A binder for this site on a DUF177 domain-containing protein from Chromatiales must cover hydrophobic side chains exposed on β-strands while accommodating the acidic and basic residues around them. All structures and binding effects described here are computed predictions, not measurements.

Target sequence: MLTFPRTAQADPAEIESVFKEELAAMAPDELPLQRGMAHGSVADGERLSAMVIRADIDADHVRIRAGLFFSSVVAGCACHNDPTPMAEEAEYCEASFEIERPGGSTVVRLLD

Starting 71-residue minibinder: QRRERSRRAYEALMEAIEEIVKEMAEYFSPSSVDTFYRFMTKLLRKGRFRLVRRVLRKMIRQLAEKRARRQ

Co-folded model of the target and the binder:
């Protein structure tokens, strides 16, 4: 279950920085980065960076559109017969984070 | 010939990145602008010109939307 409890309770002036901190603290597999990859086979969330494109706040939700910058690794095509070194690829996707207030339960949707 | 084309593409994309970063500073936090700049220049140094163009197009659209809302 994906949650952003600090972001859900942050003041509007702090939402961008709190969101970035909370996102950076997440385990890489908590985000649907695999679905957002254009080039690689396996997402490497340890190099995830984000920018907040837009934040819309009301009494019940914090809705954030973010640009996500991450890396993926491209596996060799002949897996067990070819020990080709994995190539690192840069990935970018946009995502919306619909964060329920005050508990922080979140739905993430990847955007085109 | 190919080396010259790549150099011209690199230079044009670098100019585009710098131009976009200047406009981003009007709408985005300093940390967001820095993140974007570092990522884009890294892509450019790796020769990922198609990806650079795609991300630039997305950011241009976002800037146009922000400009329209500031009205």

The binder presents its second and third helices and adjoining loops to the target's Met51, Ile53, Phe69 and Tyr92. Each mutant is made from the running best and compared with it. Mutated residues always belong to the binder.

## Mutant 1

In helix 3, Leu51 to Ile and Arg61 to Asn alter residues that graze target Ala90 and Asp112, respectively. The pair is predicted to be harmless, without benefit, and is not kept. Ile51 rests against target His39 and Asn61 has no stable partner, suggesting that both positions are peripheral.

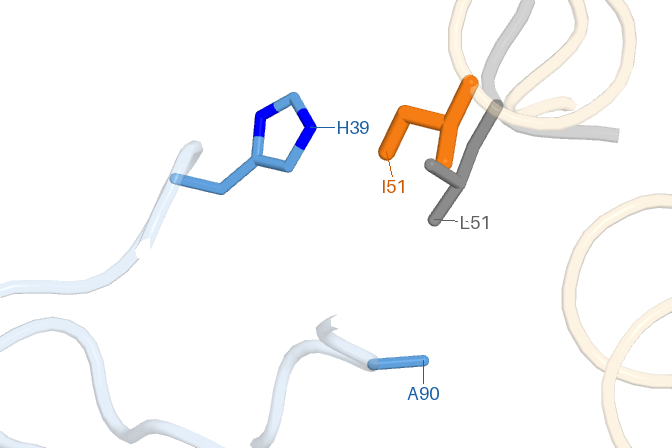
Leu51 to Ile, with the old side chain gray, the new one orange, and target His39 and Ala90 blue. Dashes in these pictures mark polar contacts in a single prediction; the text follows the consensus of the predictions, so the two can differ.

## Mutant 2

Phe28 to Tyr adds a hydroxyl to a loop residue lying on target Ile53, while Arg61 to Glu reverses a charge near target Asp112. The mutant underperforms in silico and is dropped. It cannot be placed reliably, but burying the hydroxyl or bringing two acids together could be costly.

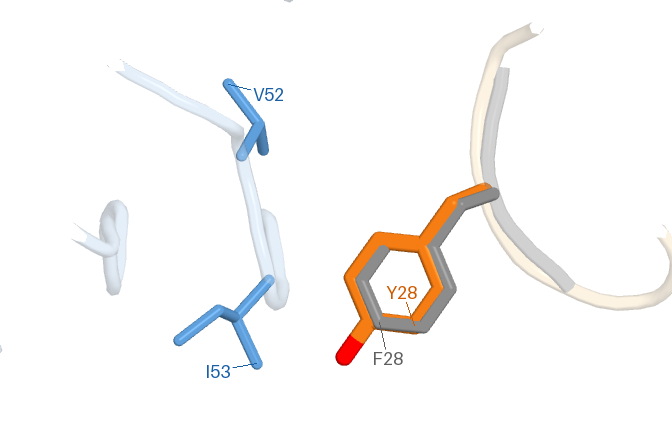
Phe28 to Tyr, overlaid on the earlier design's pose, with target Val52 and Ile53.

## Mutant 3

Ser29 to Gly removes a loop hydroxyl at a hydrogen bond to target Glu16, and Val55 to Ala shortens a helix 3 contact with target Tyr92. Together they are expected to hurt and are discarded. The binding mode becomes uncertain, perhaps through a looser loop or reduced hydrophobic coverage.

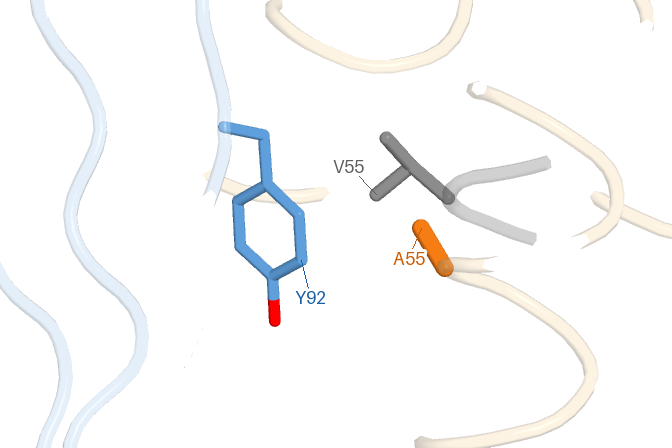
Val55 to Ala beside target Tyr92.

## Mutant 4

Ser32 to Ala changes a helix 2 residue that hydrogen-bonds to target Glu16 and Lys20 and touches Met51. Lys66 to Ser shortens a helix 3 residue bonded to the target's Ile53 backbone. Predicted binding is essentially unchanged, and the starting design stays. Ala32 retains only Met51 and Ser66 disengages, but new contacts, including a salt bridge from binder Glu65 to target Arg65, may compensate.

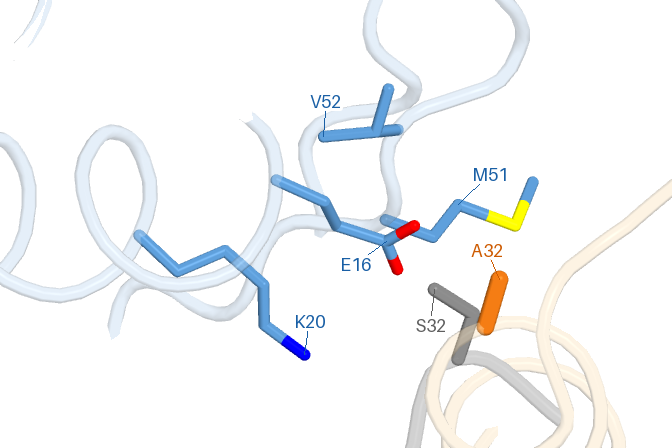
Ser32 to Ala among target Glu16, Lys20, Met51 and Val52.

## Mutant 5

Phe36 to Ile replaces a helix 2 ring seated on target Met51 and Phe69, and Lys66 to Glu reverses the charge beside the target's Ile53 backbone. The combination is predicted to impair binding and is set aside. No dependable complex emerges. Isoleucine may fill the ring's space poorly, and glutamate cannot donate lysine's hydrogen bond.

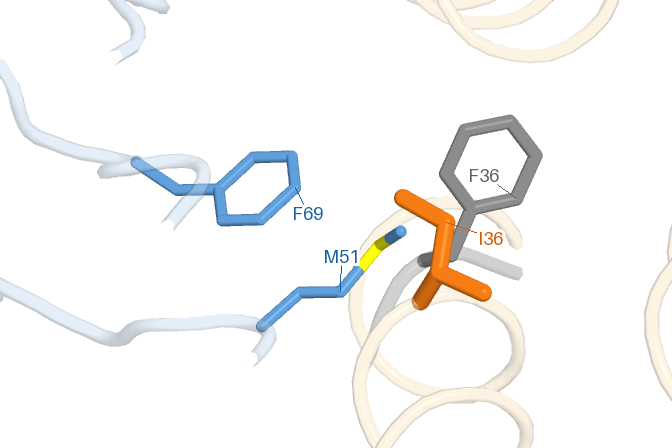
Phe36 to Ile against target Met51 and Phe69.

## Mutant 6

Ser32 to Leu puts a larger, nonpolar group beside target Glu16, Lys20 and Met51, while Arg69 to Lys alters a helix 3 contact with target Arg54. This mutant is predicted to be very harmful and is rejected. Its placement is unresolved. Since lysine preserves the charge and alanine was tolerated at 32, crowding by leucine seems the likelier cause.

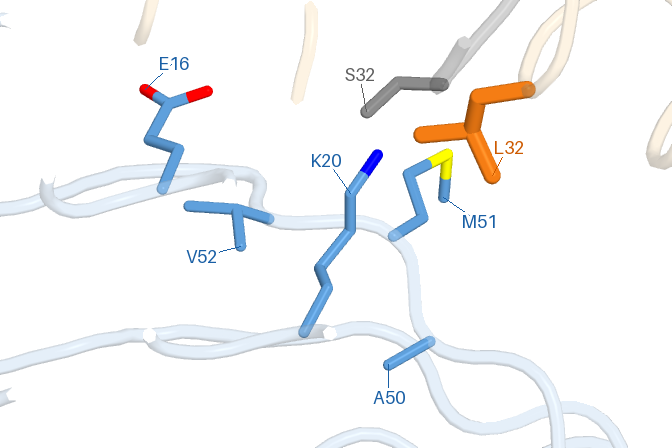
Ser32 to Leu near target Glu16, Lys20 and Met51.

## Mutant 7

Ser32 to Asp introduces an acid where serine bonds to target Glu16 and Lys20. Arg48 to Asp reverses a loop charge paired with target Glu89. The mutant outperforms the starting design in silico and becomes the running best. Asp32 forms a salt bridge with target Lys20, Asp48 hydrogen-bonds to target His39, and binder Met24 and Phe28 reach target Met51. Charge pairing with Lys20 is a plausible gain, although neither mutation is tested alone.

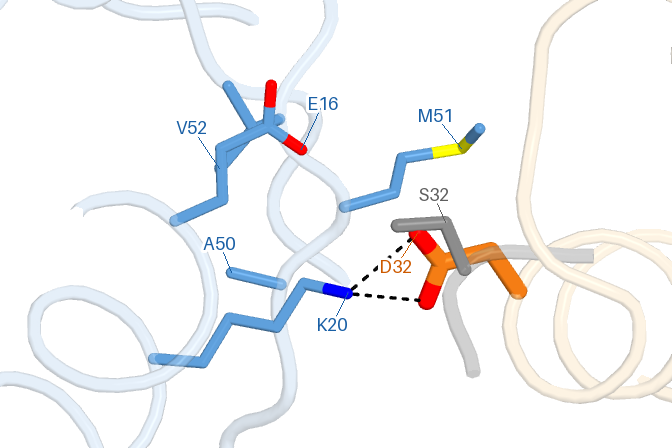
Ser32 to Asp near target Glu16, Lys20 and Met51.

## Mutant 8

Phe36 to Glu puts a charge where the ring meets target Phe69. Lys58 to Tyr replaces a helix 3 residue touching target Glu94 and bonded to the Asp112 backbone. The pair is expected to hurt severely and is abandoned. No convincing arrangement is found, possibly because a carboxylate is costly to strip of water against a hydrophobic surface.

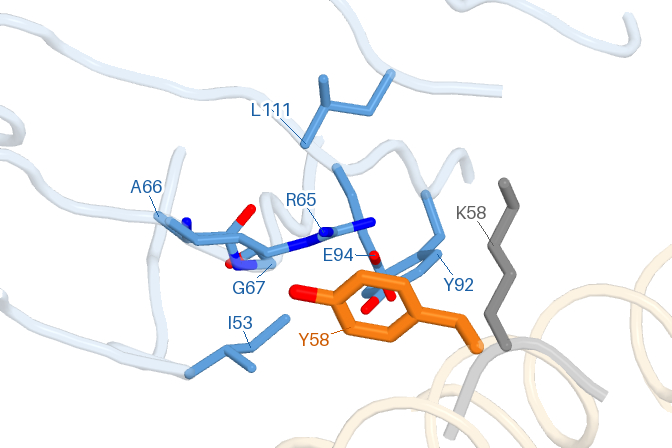
Lys58 to Tyr, overlaid on the earlier design's pose, with target Ile53, Arg65, Tyr92 and Glu94.

## Mutant 9

Met59 to Pro and Arg61 to Gln change helix 3 residues that lie on target Met51 and skim Asp112, respectively. They are predicted to be harmful and are not retained. The complex is poorly defined. Proline lacks a backbone amide hydrogen and probably disturbs the helix, besides removing methionine's reach.

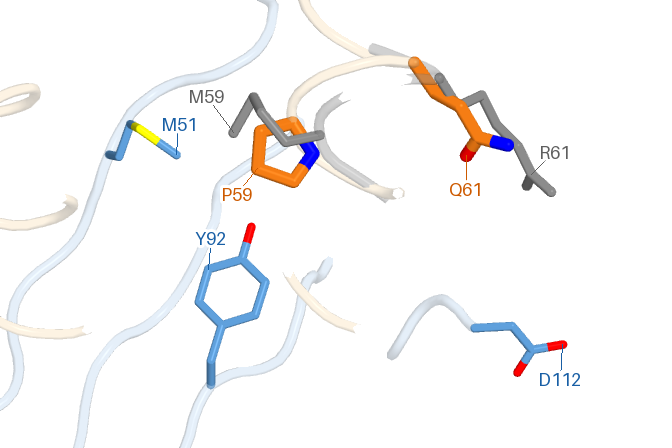
Met59 to Pro and Arg61 to Gln, with target Met51, Tyr92 and Asp112.

## Mutant 10

Arg61 to Lys keeps the charge near target Asp112, while Arg69 to Leu removes a like charge beside target Arg54. The effect is predicted to be neutral, so the running best stands. Lys61 has no lasting contact and Leu69 only brushes Arg54. Any relief of repulsion may be offset by the loss of binder Glu65's salt bridge to that arginine.

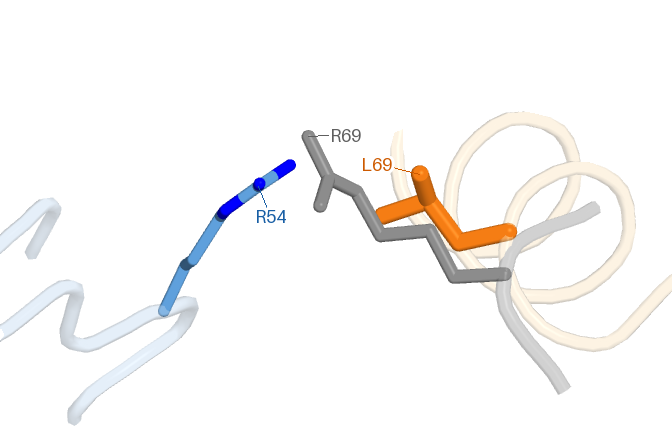
Arg69 to Leu beside target Arg54.

## Mutant 11

Lys46 to Arg changes a helix 2 residue that pairs with target Glu89 and bonds to the Glu88 backbone. Gln62 to Asn shortens a helix 3 amide resting on target Ile53 and Arg65. The mutations are predicted to improve binding greatly, and both are carried forward. Asn62 keeps Ile53 and gains a hydrogen bond to target Glu94, whereas Arg46 makes only glancing contacts. This suggests, without isolating it, that the shorter amide is better positioned.

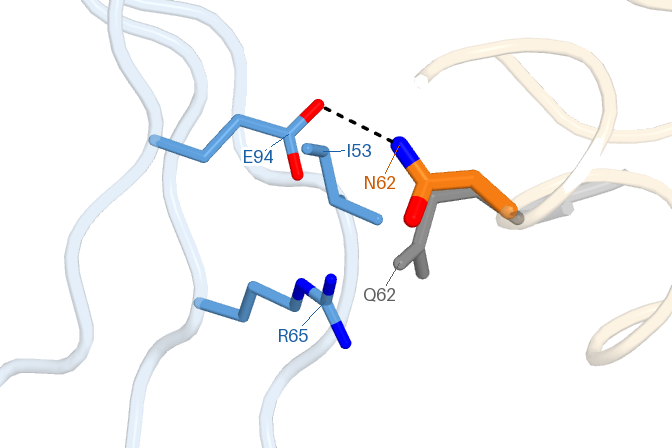
Gln62 to Asn among target Ile53, Arg65 and Glu94.

## Mutant 12

Asp32 to Ser restores the original residue at the salt bridge with target Lys20, and Asn62 to Arg enlarges the partner of target Ile53 and Glu94. The mutant underperforms by a wide margin in silico and is dropped. Ser32 recovers its hydrogen bonds, while Arg62 pairs with Glu94 but sits near target Arg65. That repulsion, the lost Lys20 bridge, or the withdrawal of binder Met24 and Phe28 from target Met51 could contribute.

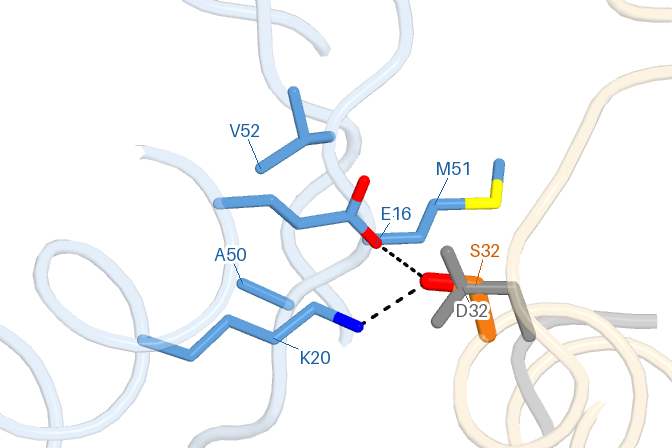
Asp32 to Ser near target Glu16, Lys20 and Met51.

## Mutant 13

Phe28 to Met exchanges the loop ring on target Met51 and Ile53 for a flexible chain. Arg54 to Gln neutralizes a binder helix 3 residue just touching target Gly36 and Ala38. The pair is predicted to be helpful and enters the running best. Met28 keeps both contacts, Gln54 has no regular partner, and binder Asp32 gains a hydrogen bond to the target's Val52 backbone. Methionine may let the neighboring helix settle differently.

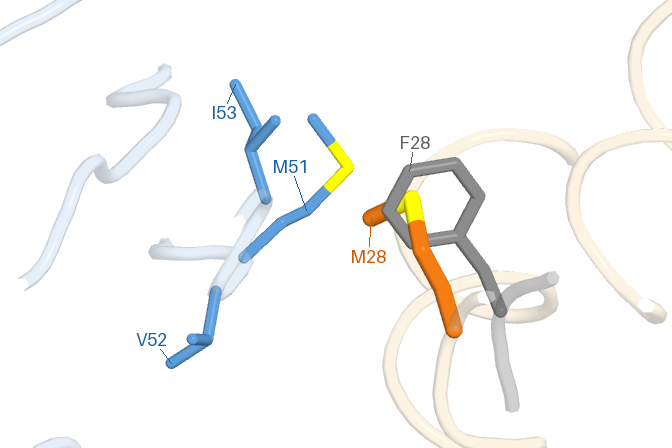
Phe28 to Met against target Met51, Val52 and Ile53.

## Mutant 14

In helix 2, Ser31 to Glu replaces a hydrogen-bond partner of target Lys20. Asp32 to Ala removes an acid that engages target Lys20, Met51 and Val52 but lies near Glu16. The mutant performs comparably in silico and is not adopted. Ala32 makes little contact, and Glu31 now neighbors Glu16. Gains elsewhere, including binder Ser29 bonding to Glu16 and binder Met59 meeting Met51, may balance the losses.

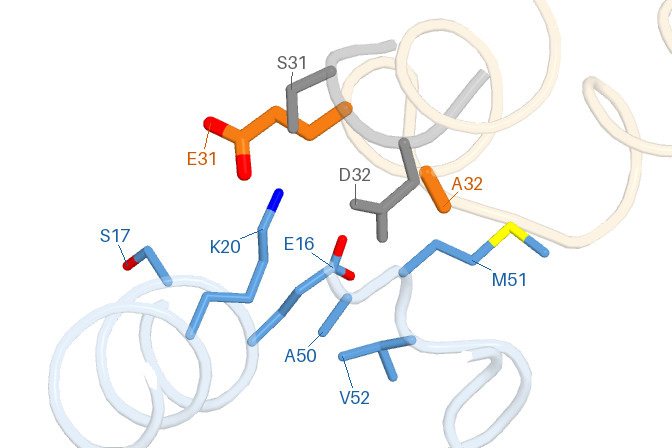
Asp32 to Ala and Ser31 to Glu, with target Glu16, Lys20, Met51 and Val52.

## Mutant 15

Met28 to Gln makes the loop contact with target Met51 and Ile53 polar. Arg61 to Phe replaces a residue now near target Arg65 and bonded to the Asp112 backbone. These changes are predicted to impair binding and are discarded. Gln28 bonds to the target's Val52 backbone but gives up both hydrophobic contacts, and Phe61 finds no steady partner. The new bond probably cannot repay these losses.

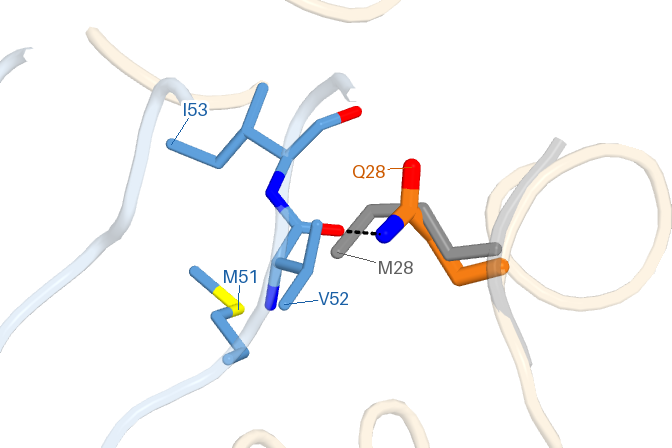
Met28 to Gln beside target Met51, Val52 and Ile53.

## Mutant 16

Arg46 to Asn shortens a residue grazing target Ala90, and Arg69 to Gln neutralizes one that lies against target Arg54 and pairs with Asp56. The pair is predicted to be harmless but no better, leaving the running best in place. Asn46 is disengaged and Gln69 hydrogen-bonds to Arg54, so lost attraction and relieved repulsion may roughly cancel.

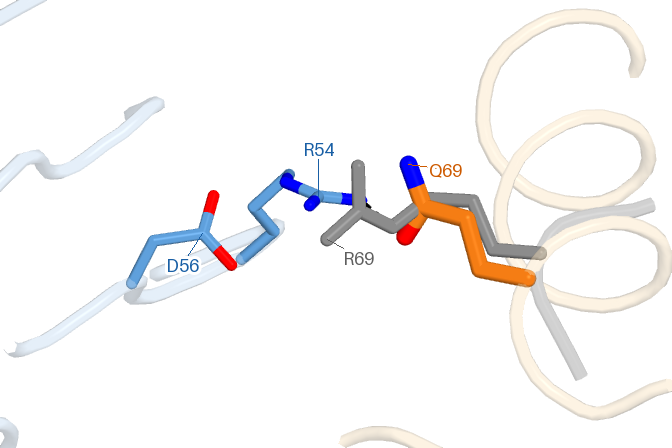
Arg69 to Gln with target Arg54 and Asp56.

## Mutant 17

Lys58 to Tyr changes a residue now resting on target Tyr92, and Arg69 to Asp reverses the charge beside target Arg54 and Asp56. The mutant is expected neither to help nor to hurt and is not kept. Tyr58 contacts target Tyr92 and Glu94, and Asp69 forms a salt bridge with Arg54, perhaps just replacing the one to Asp56. Tolerance of Tyr58, albeit in a different background, points to Glu36 as the main liability in mutant 8.

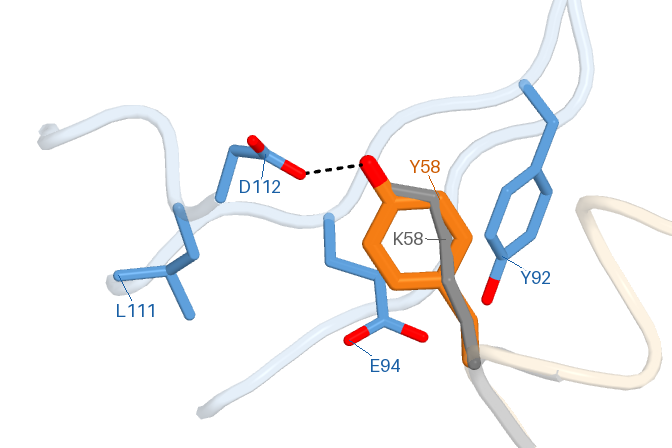
Lys58 to Tyr among target Tyr92, Glu94, Leu111 and Asp112.

## The resulting design

Mutant 13 is the overall best and far outperforms the start in silico. It carries Phe28 to Met, Ser32 to Asp, Lys46 to Arg, Arg48 to Asp, Arg54 to Gln and Gln62 to Asn.

Final sequence: QRRERSRRAYEALMEAIEEIVKEMAEYMSPSDVDTFYRFMTKLLRRGDFRLVRQVLRKMIRNLAEKRARRQ

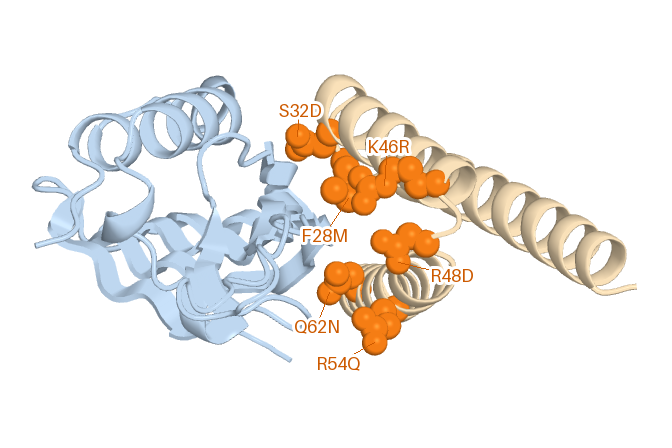
The final complex, with the target pale blue, the binder pale orange, and side chains that differ from the start as orange spheres.

The predictions favor a hydrophobic center, with binder Met28, Phe36, Phe39, Val55 and Met59 covering target Met51, Ile53, Phe69 and Tyr92. At its edges they favor compact polar side chains: Asp32 facing target Lys20, although alanine can be accommodated, and Asn62 hydrogen-bonding to target Arg65 and Glu94. Binder positions 46, 51, 58, 61 and 69 appear more permissive.

Because mutations come in pairs, individual preferences remain inferences. With that limit, the predictions argue against polar groups at binder position 28, bulk at 32, loss of the ring at 36, a smaller residue at 55, proline within helix 3, and a long cationic side chain at 62.